# Shaping a minibinder against a Micromonospora barstar

A tryptophan in a loop near the target's C-terminus is the landmark of this site, and all three helices of the starting 71-residue minibinder touch it. The target is barstar (barnase inhibitor) from Micromonospora, or possibly one domain of it. Every structure and effect described here is computed, not measured.

Target sequence: MTEWRDATAFYLASGADDDEQWLRGLSSRIDLRSDRLVFDEHSSMLNCEWAGLDCRAQLTSGPTGTTLIISYFARDFREHVAAESERWRDFCRLFARACLELDPAVAVALGTISDDVLSDVRDFDSLVAEGNAAGLQDRWHALLYLSPALAQSAEPSRATAPLARLLPNGGRVSWDWRYDDFPE

Starting binder: KEKTPEQKAEERIMKQMKALEDNEDLIREFHKLAVKYRKKNPGIPEEEFLNKAVELLKEFKKKHGIPVIED

That tryptophan is the target's Trp177. Mutations always refer to the binder, and each trial is compared with the current lead, initially the starting design.

## Trial 1: M14R

Met14, in binder helix 1, packs against the target's Trp140. Replacing it with arginine is predicted to boost binding, and the variant becomes the current lead. Arg14 touches the same ring, so the contacts alone do not explain the gain, although a positive charge beside an aromatic face may be favorable.

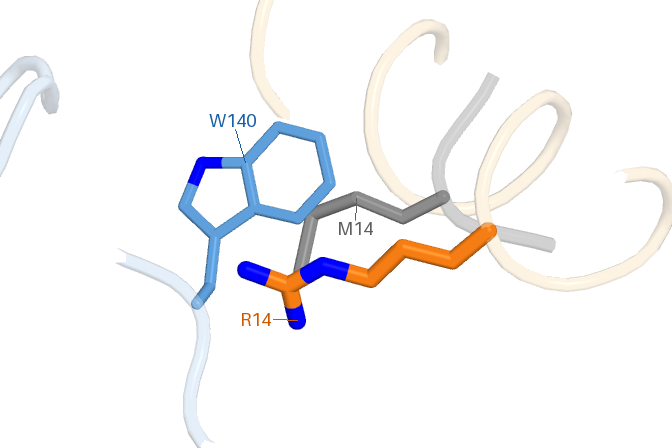
M14R beside Trp140, with the old side chain gray, the new one orange and the target blue. Here and below, any dashes link polar atoms that lie close in one sampled model; the text counts only contacts that most of the models share.

## Trial 2: E10L

Glu10, a turn earlier, also rests on target Trp140. With leucine here, computed binding is essentially unchanged, and the current lead stays. Leu10 keeps that contact and reaches target Arg178. Elsewhere, binder Arg14 hydrogen-bonds to the target's Asp138 backbone and binder Asp22 meets target Arg158, but binder Met17 leaves Trp177. Gains and losses may cancel.

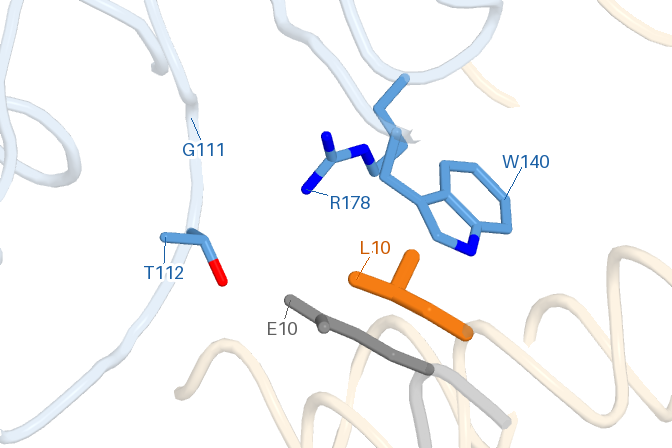
E10L with target Trp140 and Arg178.

## Trial 3: T4I, E10Y, R14L, V35R

Binder Thr4, in the N-terminal loop, touches target Trp4; Glu10 and Arg14 touch target Trp140; and Val35, in helix 2, touches target Asp180. The modelled interface deteriorates sharply, and the variant is dropped. No reliable pose emerges. Giving up the beneficial Arg14 may contribute, but its effect cannot be separated from the rest.

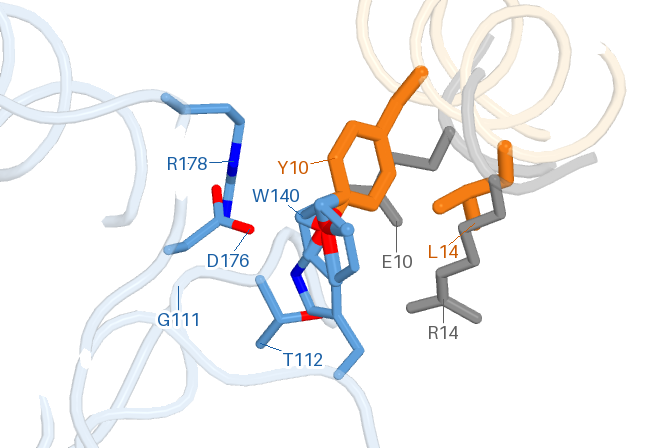
E10Y and R14L with target Trp140, Asp176 and Arg178.

## Trial 4: E10R, E21A, E24D, K39D

Glu10 lies on target Trp140, and Glu21 makes a backbone hydrogen bond with target Ala159. In helix 2, Glu24 touches target Arg158 and Pro162, while Lys39 forms a salt bridge with target Asp180. Computed binding goes down, so the current lead stands. The binder's placement is uncertain, though turning a salt bridge into facing acids is a plausible liability.

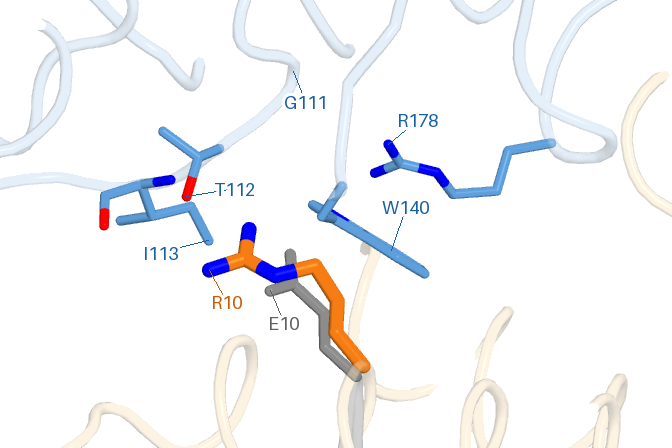
E10R, overlaid on the earlier design's pose, with target Ile113, Trp140 and Arg178.

## Trial 5: M17Q

Met17, in helix 1, packs against target Trp177. Glutamine is predicted to diminish binding and is not kept. No dependable pose shows why, but a polar amide probably suits this ring's surroundings less well than methionine's nonpolar chain.

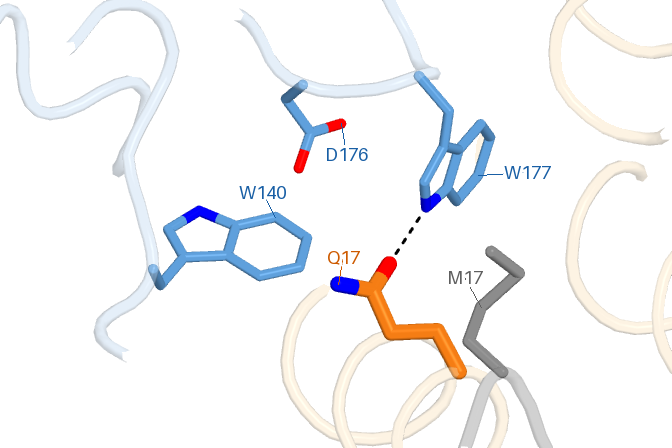
M17Q with target Trp140, Asp176 and Trp177.

## Trial 6: E6Q, R38N, E46R, A53K

Glu6, in helix 1, touches target Ile113, and Arg38, in helix 2, hydrogen-bonds to the target's Arg178 backbone. In helix 3, Glu46 touches target Arg78 and Ala53 touches Trp177. Computed binding drops steeply, and the set is discarded. Without a trustworthy pose, the cause is open: Arg46 may repel target Arg78, Asn38 may be too short, or Lys53 may crowd the tryptophan.

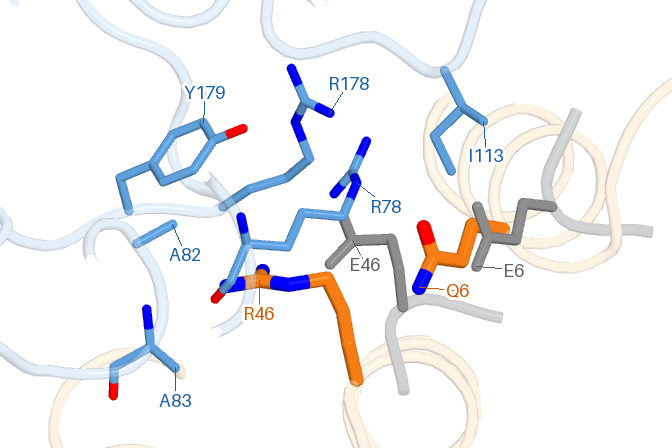
E46R and E6Q with target Arg78, Ile113 and Arg178.

## Trial 7: E24W, R28P, E46D, F49L

Glu24 and Arg28, in helix 2, contact target Pro162, with Glu24 also reaching target Arg158. Glu46 touches target Arg78, and Phe49, in helix 3, lies against target Trp177 and Arg178. The modelled interface deteriorates, leaving the current lead in place. The binder cannot be positioned reliably. Proline may disturb helix 2, and Leu49 gives up an aromatic ring, but neither is tested alone.

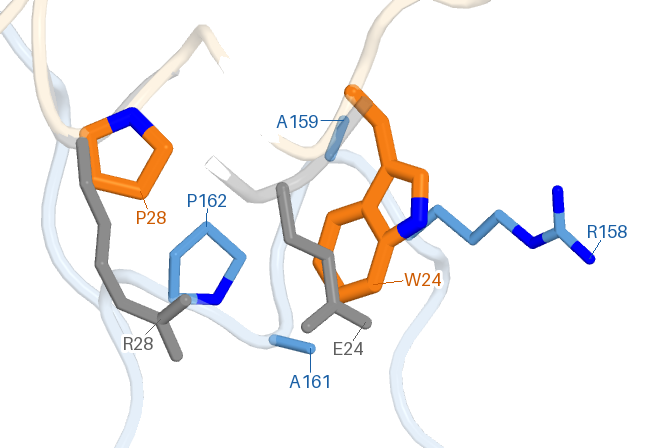
E24W and R28P, overlaid on the earlier design's pose, with target Arg158 and Pro162.

## Trial 8: I13V, D22N, L50I, A53G

Ile13, in helix 1, and Ala53 both touch target Trp177. Leu50, in helix 3, contacts target Arg178, and the binder's loop residue Asp22 grazes target Arg158. Together, these mutations are predicted to boost binding greatly, and all four join Arg14 in the current lead.

Val13 retains Trp177, Gly53 only brushes it, and Ile50 now reaches both Trp177 and Arg178. Asn22 has no stable partner. At the binder's N-terminus, Lys1 gains a salt bridge to target Asp116, Thr4 a hydrogen bond to the target's Ile113 backbone, and Glu6 a contact with target Trp4. Smaller side chains around Trp177 may let the helices settle more snugly, although no single mutation can be credited.

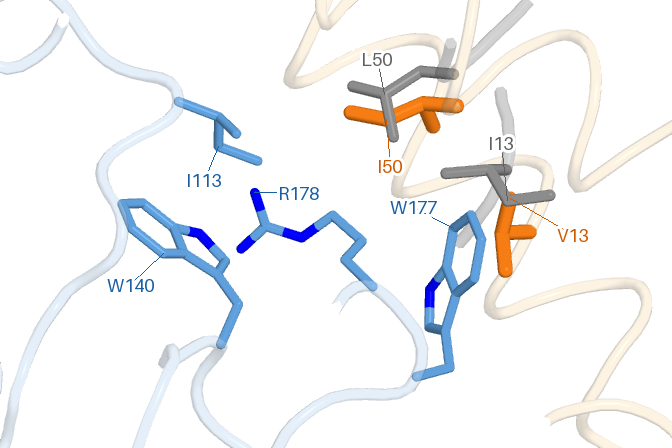
L50I and I13V with target Trp140, Trp177 and Arg178.

## Trial 9: E6N, K39E, P42S, F49H

Glu6 touches target Trp4 and Ile113, Lys39 pairs with target Asp180, loop residue Pro42 skims target Ala83, and Phe49 covers target Trp177 and Arg178. Computed binding falls a long way, and the variant is rejected.

Asn6 keeps only Ile113, and Ser42 packs on Ala83. Glu39 hydrogen-bonds to target Ser85 but sits near the like-charged Asp180, while His49 has no lasting contact. Binder Thr4 and Gln7 also lose contacts. Repulsion and lost aromatic packing probably outweigh the additions.

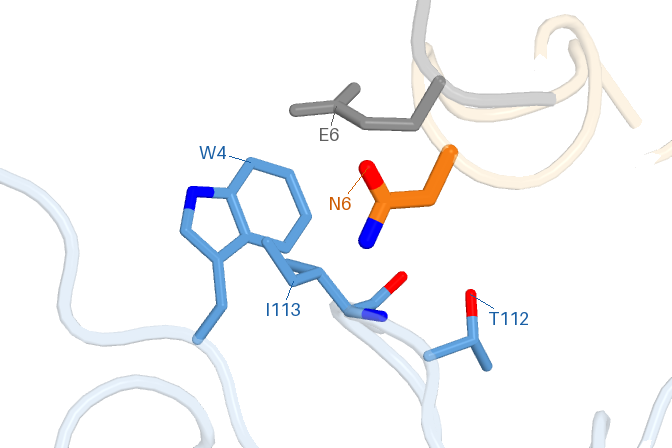
E6N with target Trp4, Thr112 and Ile113.

## Trial 10: I27L

Ile27, in helix 2, rests on target Pro162. Its isomer leucine is predicted to diminish binding, so isoleucine stays. Leu27 keeps Pro162 and adds target Ala159, and helix 1 gains contacts, including a salt bridge from Arg14 to target Asp176. However, binder Lys1 loses target Asp116, and Thr4 loses target Trp4 and Ile113. The different branching may nudge the whole binder.

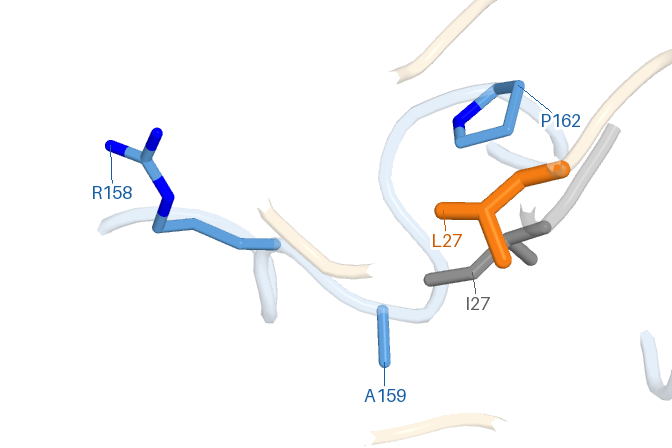
I27L with target Arg158, Ala159 and Pro162.

## Trial 11: K1Y, E6Q, R14H, G53N

Lys1 forms salt bridges with target Asp115 and Asp116, and Glu6 touches target Trp4 and Ile113. Arg14 hydrogen-bonds to the target's Asp138 backbone, and Gly53 just reaches Trp177. The modelled interface deteriorates severely, and nothing is carried forward. The pose is unresolved; lost positive charge and added bulk beside Trp177 are both possible causes.

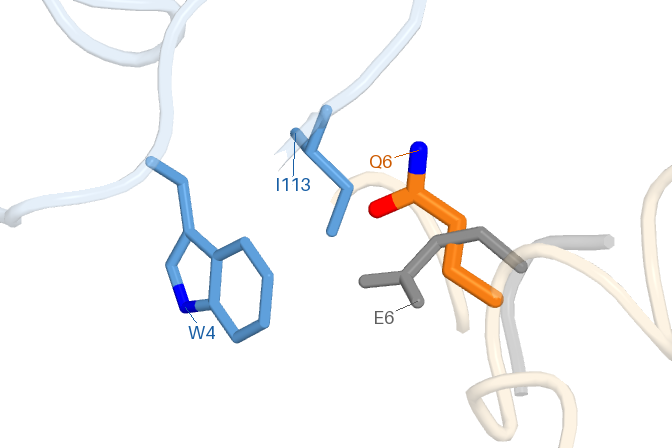
E6Q with target Trp4 and Ile113.

## Trial 12: K1N, Q7V, H31K, K39T

Lys1 and Lys39 pair with target aspartates, and Gln7, in helix 1, touches target Ile113 and Ser114. His31, in helix 2, nestles among target Leu163, Trp177, Asp180 and Asp181 and hydrogen-bonds to the Tyr179 backbone. This combination is predicted to diminish binding greatly and is set aside. No credible pose results. Lysine may be unable to mimic histidine's compact ring, but the loss of salt-bridging residues confounds that reading.

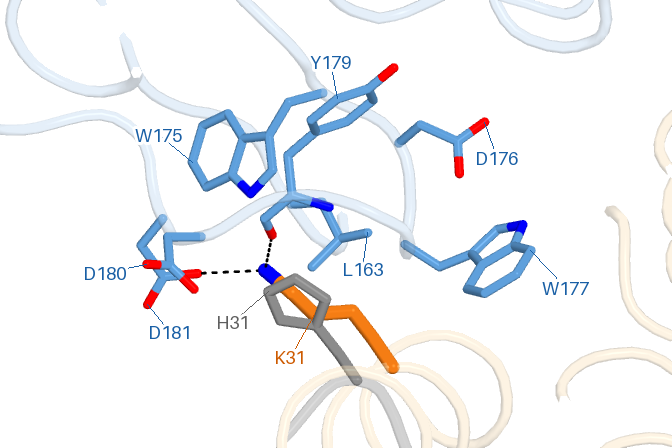
H31K with target Leu163, Trp177, Tyr179, Asp180 and Asp181.

## Trial 13: E6D, E24Q, F30L, K39E

Glu6 contacts target Trp4 and Ile113, Glu24 target Pro162, and Lys39 target Asp180. Phe30, in helix 2, packs against Trp177. Computed binding goes down sharply, and the current lead holds. The arrangement of the complex is uncertain, but the variant again puts an acid where lysine met Asp180 and removes a ring from beside Trp177.

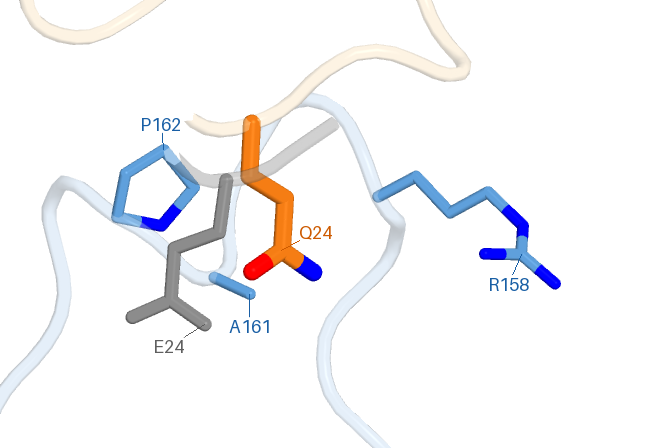
E24Q with target Arg158, Ala161 and Pro162.

## Trial 14: E21A

Glu21, in helix 1, has no persistent target contact in the current lead. With alanine, the modelled interface deteriorates, so glutamate remains. Ala21 grazes target Ala159, and helix 1 gains the same contacts as with I27L. Binder Lys1 loses target Asp116, while Thr4 and Glu6 leave target Trp4. Local contacts do not explain this, which suggests an indirect effect.

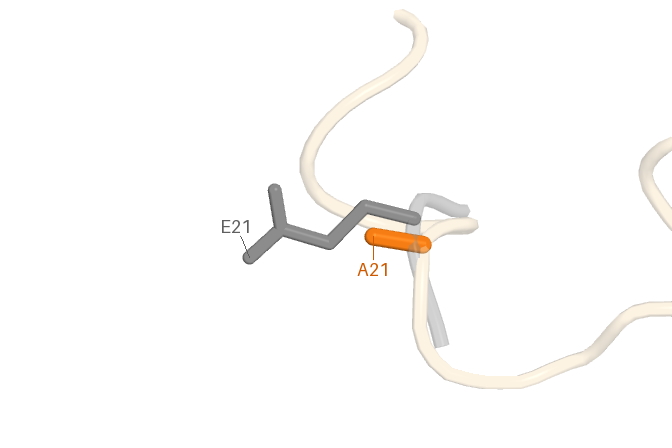
E21A, with no target residue close enough to be drawn.

## Trial 15: F30I

Phe30 sets its ring against target Trp177. Isoleucine is predicted to diminish binding substantially and is not adopted. Ile30 makes no consistent target contact, and the binder's N-terminal contacts fray, although binder Ile50 gains target Trp140. Hydrophobicity alone seems insufficient: this position apparently needs phenylalanine's reach or flat face.

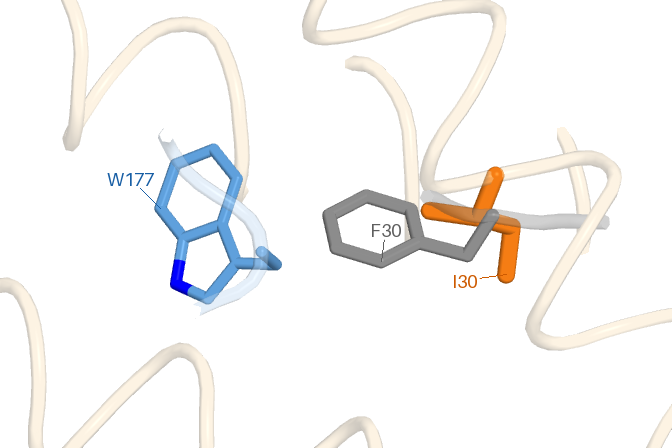
F30I with target Trp177.

## Trial 16: E10R, R14K, I27A, E46F

Glu10 now touches target Ile113 and hydrogen-bonds to Trp177, close to the like-charged target Asp176. Arg14 bonds to the target's Asp138 backbone, Ile27 rests on target Pro162, and Glu46 touches target Arg78 and forms a salt bridge with Arg178. Computed binding plunges, and the mutations are discarded. With no firm pose, one can only infer that any relief of repulsion at binder position 10 is outweighed by lost pairing and packing.

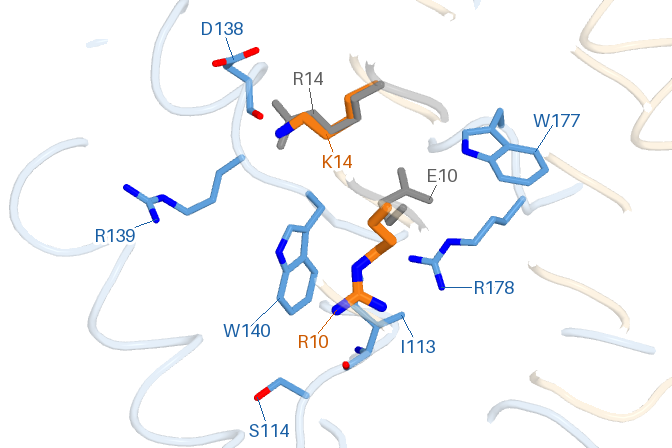
E10R and R14K, overlaid on the earlier design's pose, with target Asp138, Trp140 and Trp177.

## Trial 17: R38A

Arg38 hydrogen-bonds to the backbone of target Arg178. With alanine, the modelled interface deteriorates markedly, so arginine is retained. Ala38 has no stable target contact, binder Lys1 loses target Asp116, and Thr4 loses target Trp4 and Ile113. A long hydrogen-bond donor probably helps fasten helix 2 to the loop carrying Trp177.

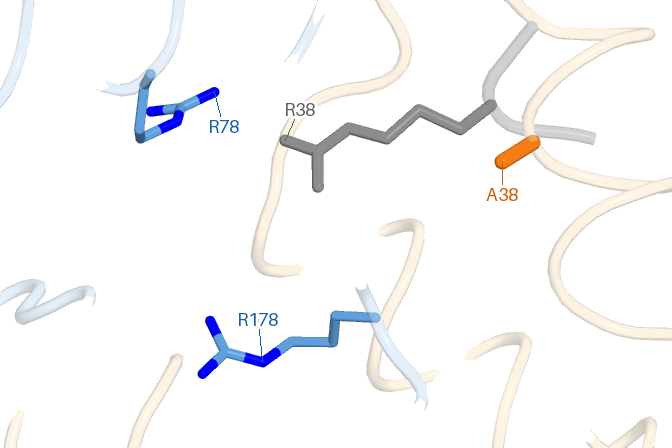
R38A with target Arg78 and Arg178.

## Trial 18: K1P, R28K, A34F, V35L

Lys1 pairs with target Asp115 and Asp116. Along helix 2, Arg28 touches target Pro162, Ala34 target Trp177, and Val35 target Asp180. Computed binding goes far down, and the current lead is kept. The model finds no convincing pose. Phenylalanine may overfill the space beside Trp177, though the other mutations could also be responsible.

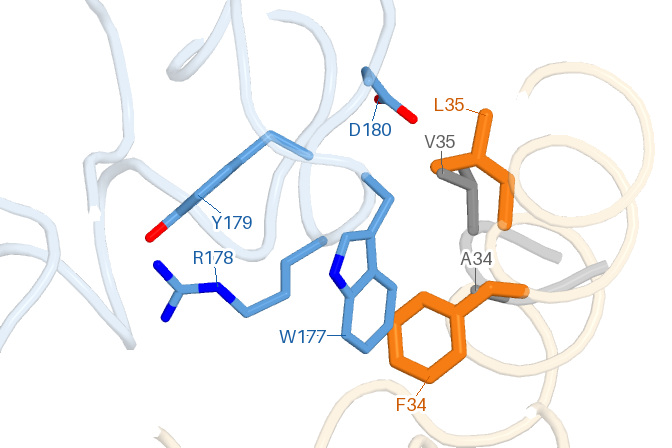
V35L and A34F with target Trp177, Arg178, Tyr179 and Asp180.

## What the target wants

The best design is that of trial 8, carrying I13V, R14 from the M14R mutation, D22N, L50I and A53G. Its interface is modelled with confidence, and its predicted binding is far better than that of the starting design.

Final binder: KEKTPEQKAEERVRKQMKALENNEDLIREFHKLAVKYRKKNPGIPEEEFINKGVELLKEFKKKHGIPVIED

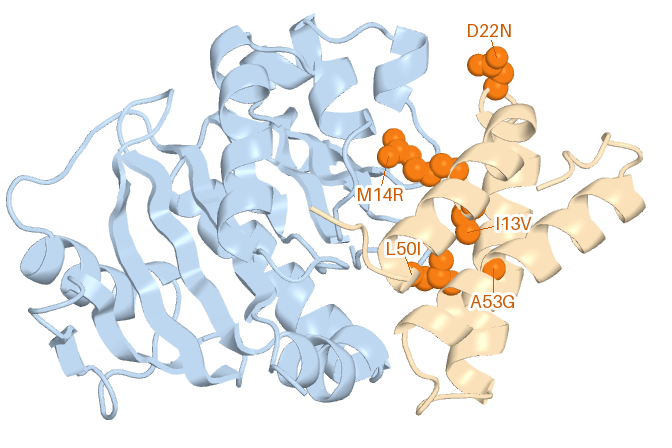
The final complex, with the target pale blue, the binder pale orange and side chains that differ from the start as orange spheres.

The predictions favor a fitted nonpolar pocket around target Trp177, built from binder Val13, Phe30, Ala34, Phe49 and Ile50, with little bulk at position 53. Of these, only Phe30 is tested alone, and its aromatic ring appears important. Single mutations also favor Arg38 for bonding to the target's Arg178 backbone, arginine over methionine at binder position 14, isoleucine over leucine at 27, glutamate over alanine at 21 and, in the earlier lead, methionine over glutamine at 17.

Around this core, the models favor binder His31 against the target's Tyr179 backbone and complementary charges: binder Lys1 at target Asp115 and Asp116, binder Lys39 at target Asp180, and binder Glu46 at target Arg178. These preferences rest on contacts and combined mutations, so they are less certain.

The predictions argue against acids facing target Asp180, bulky replacements for the small residues beside Trp177, and changes that gain a local contact while loosening the binder's N-terminus.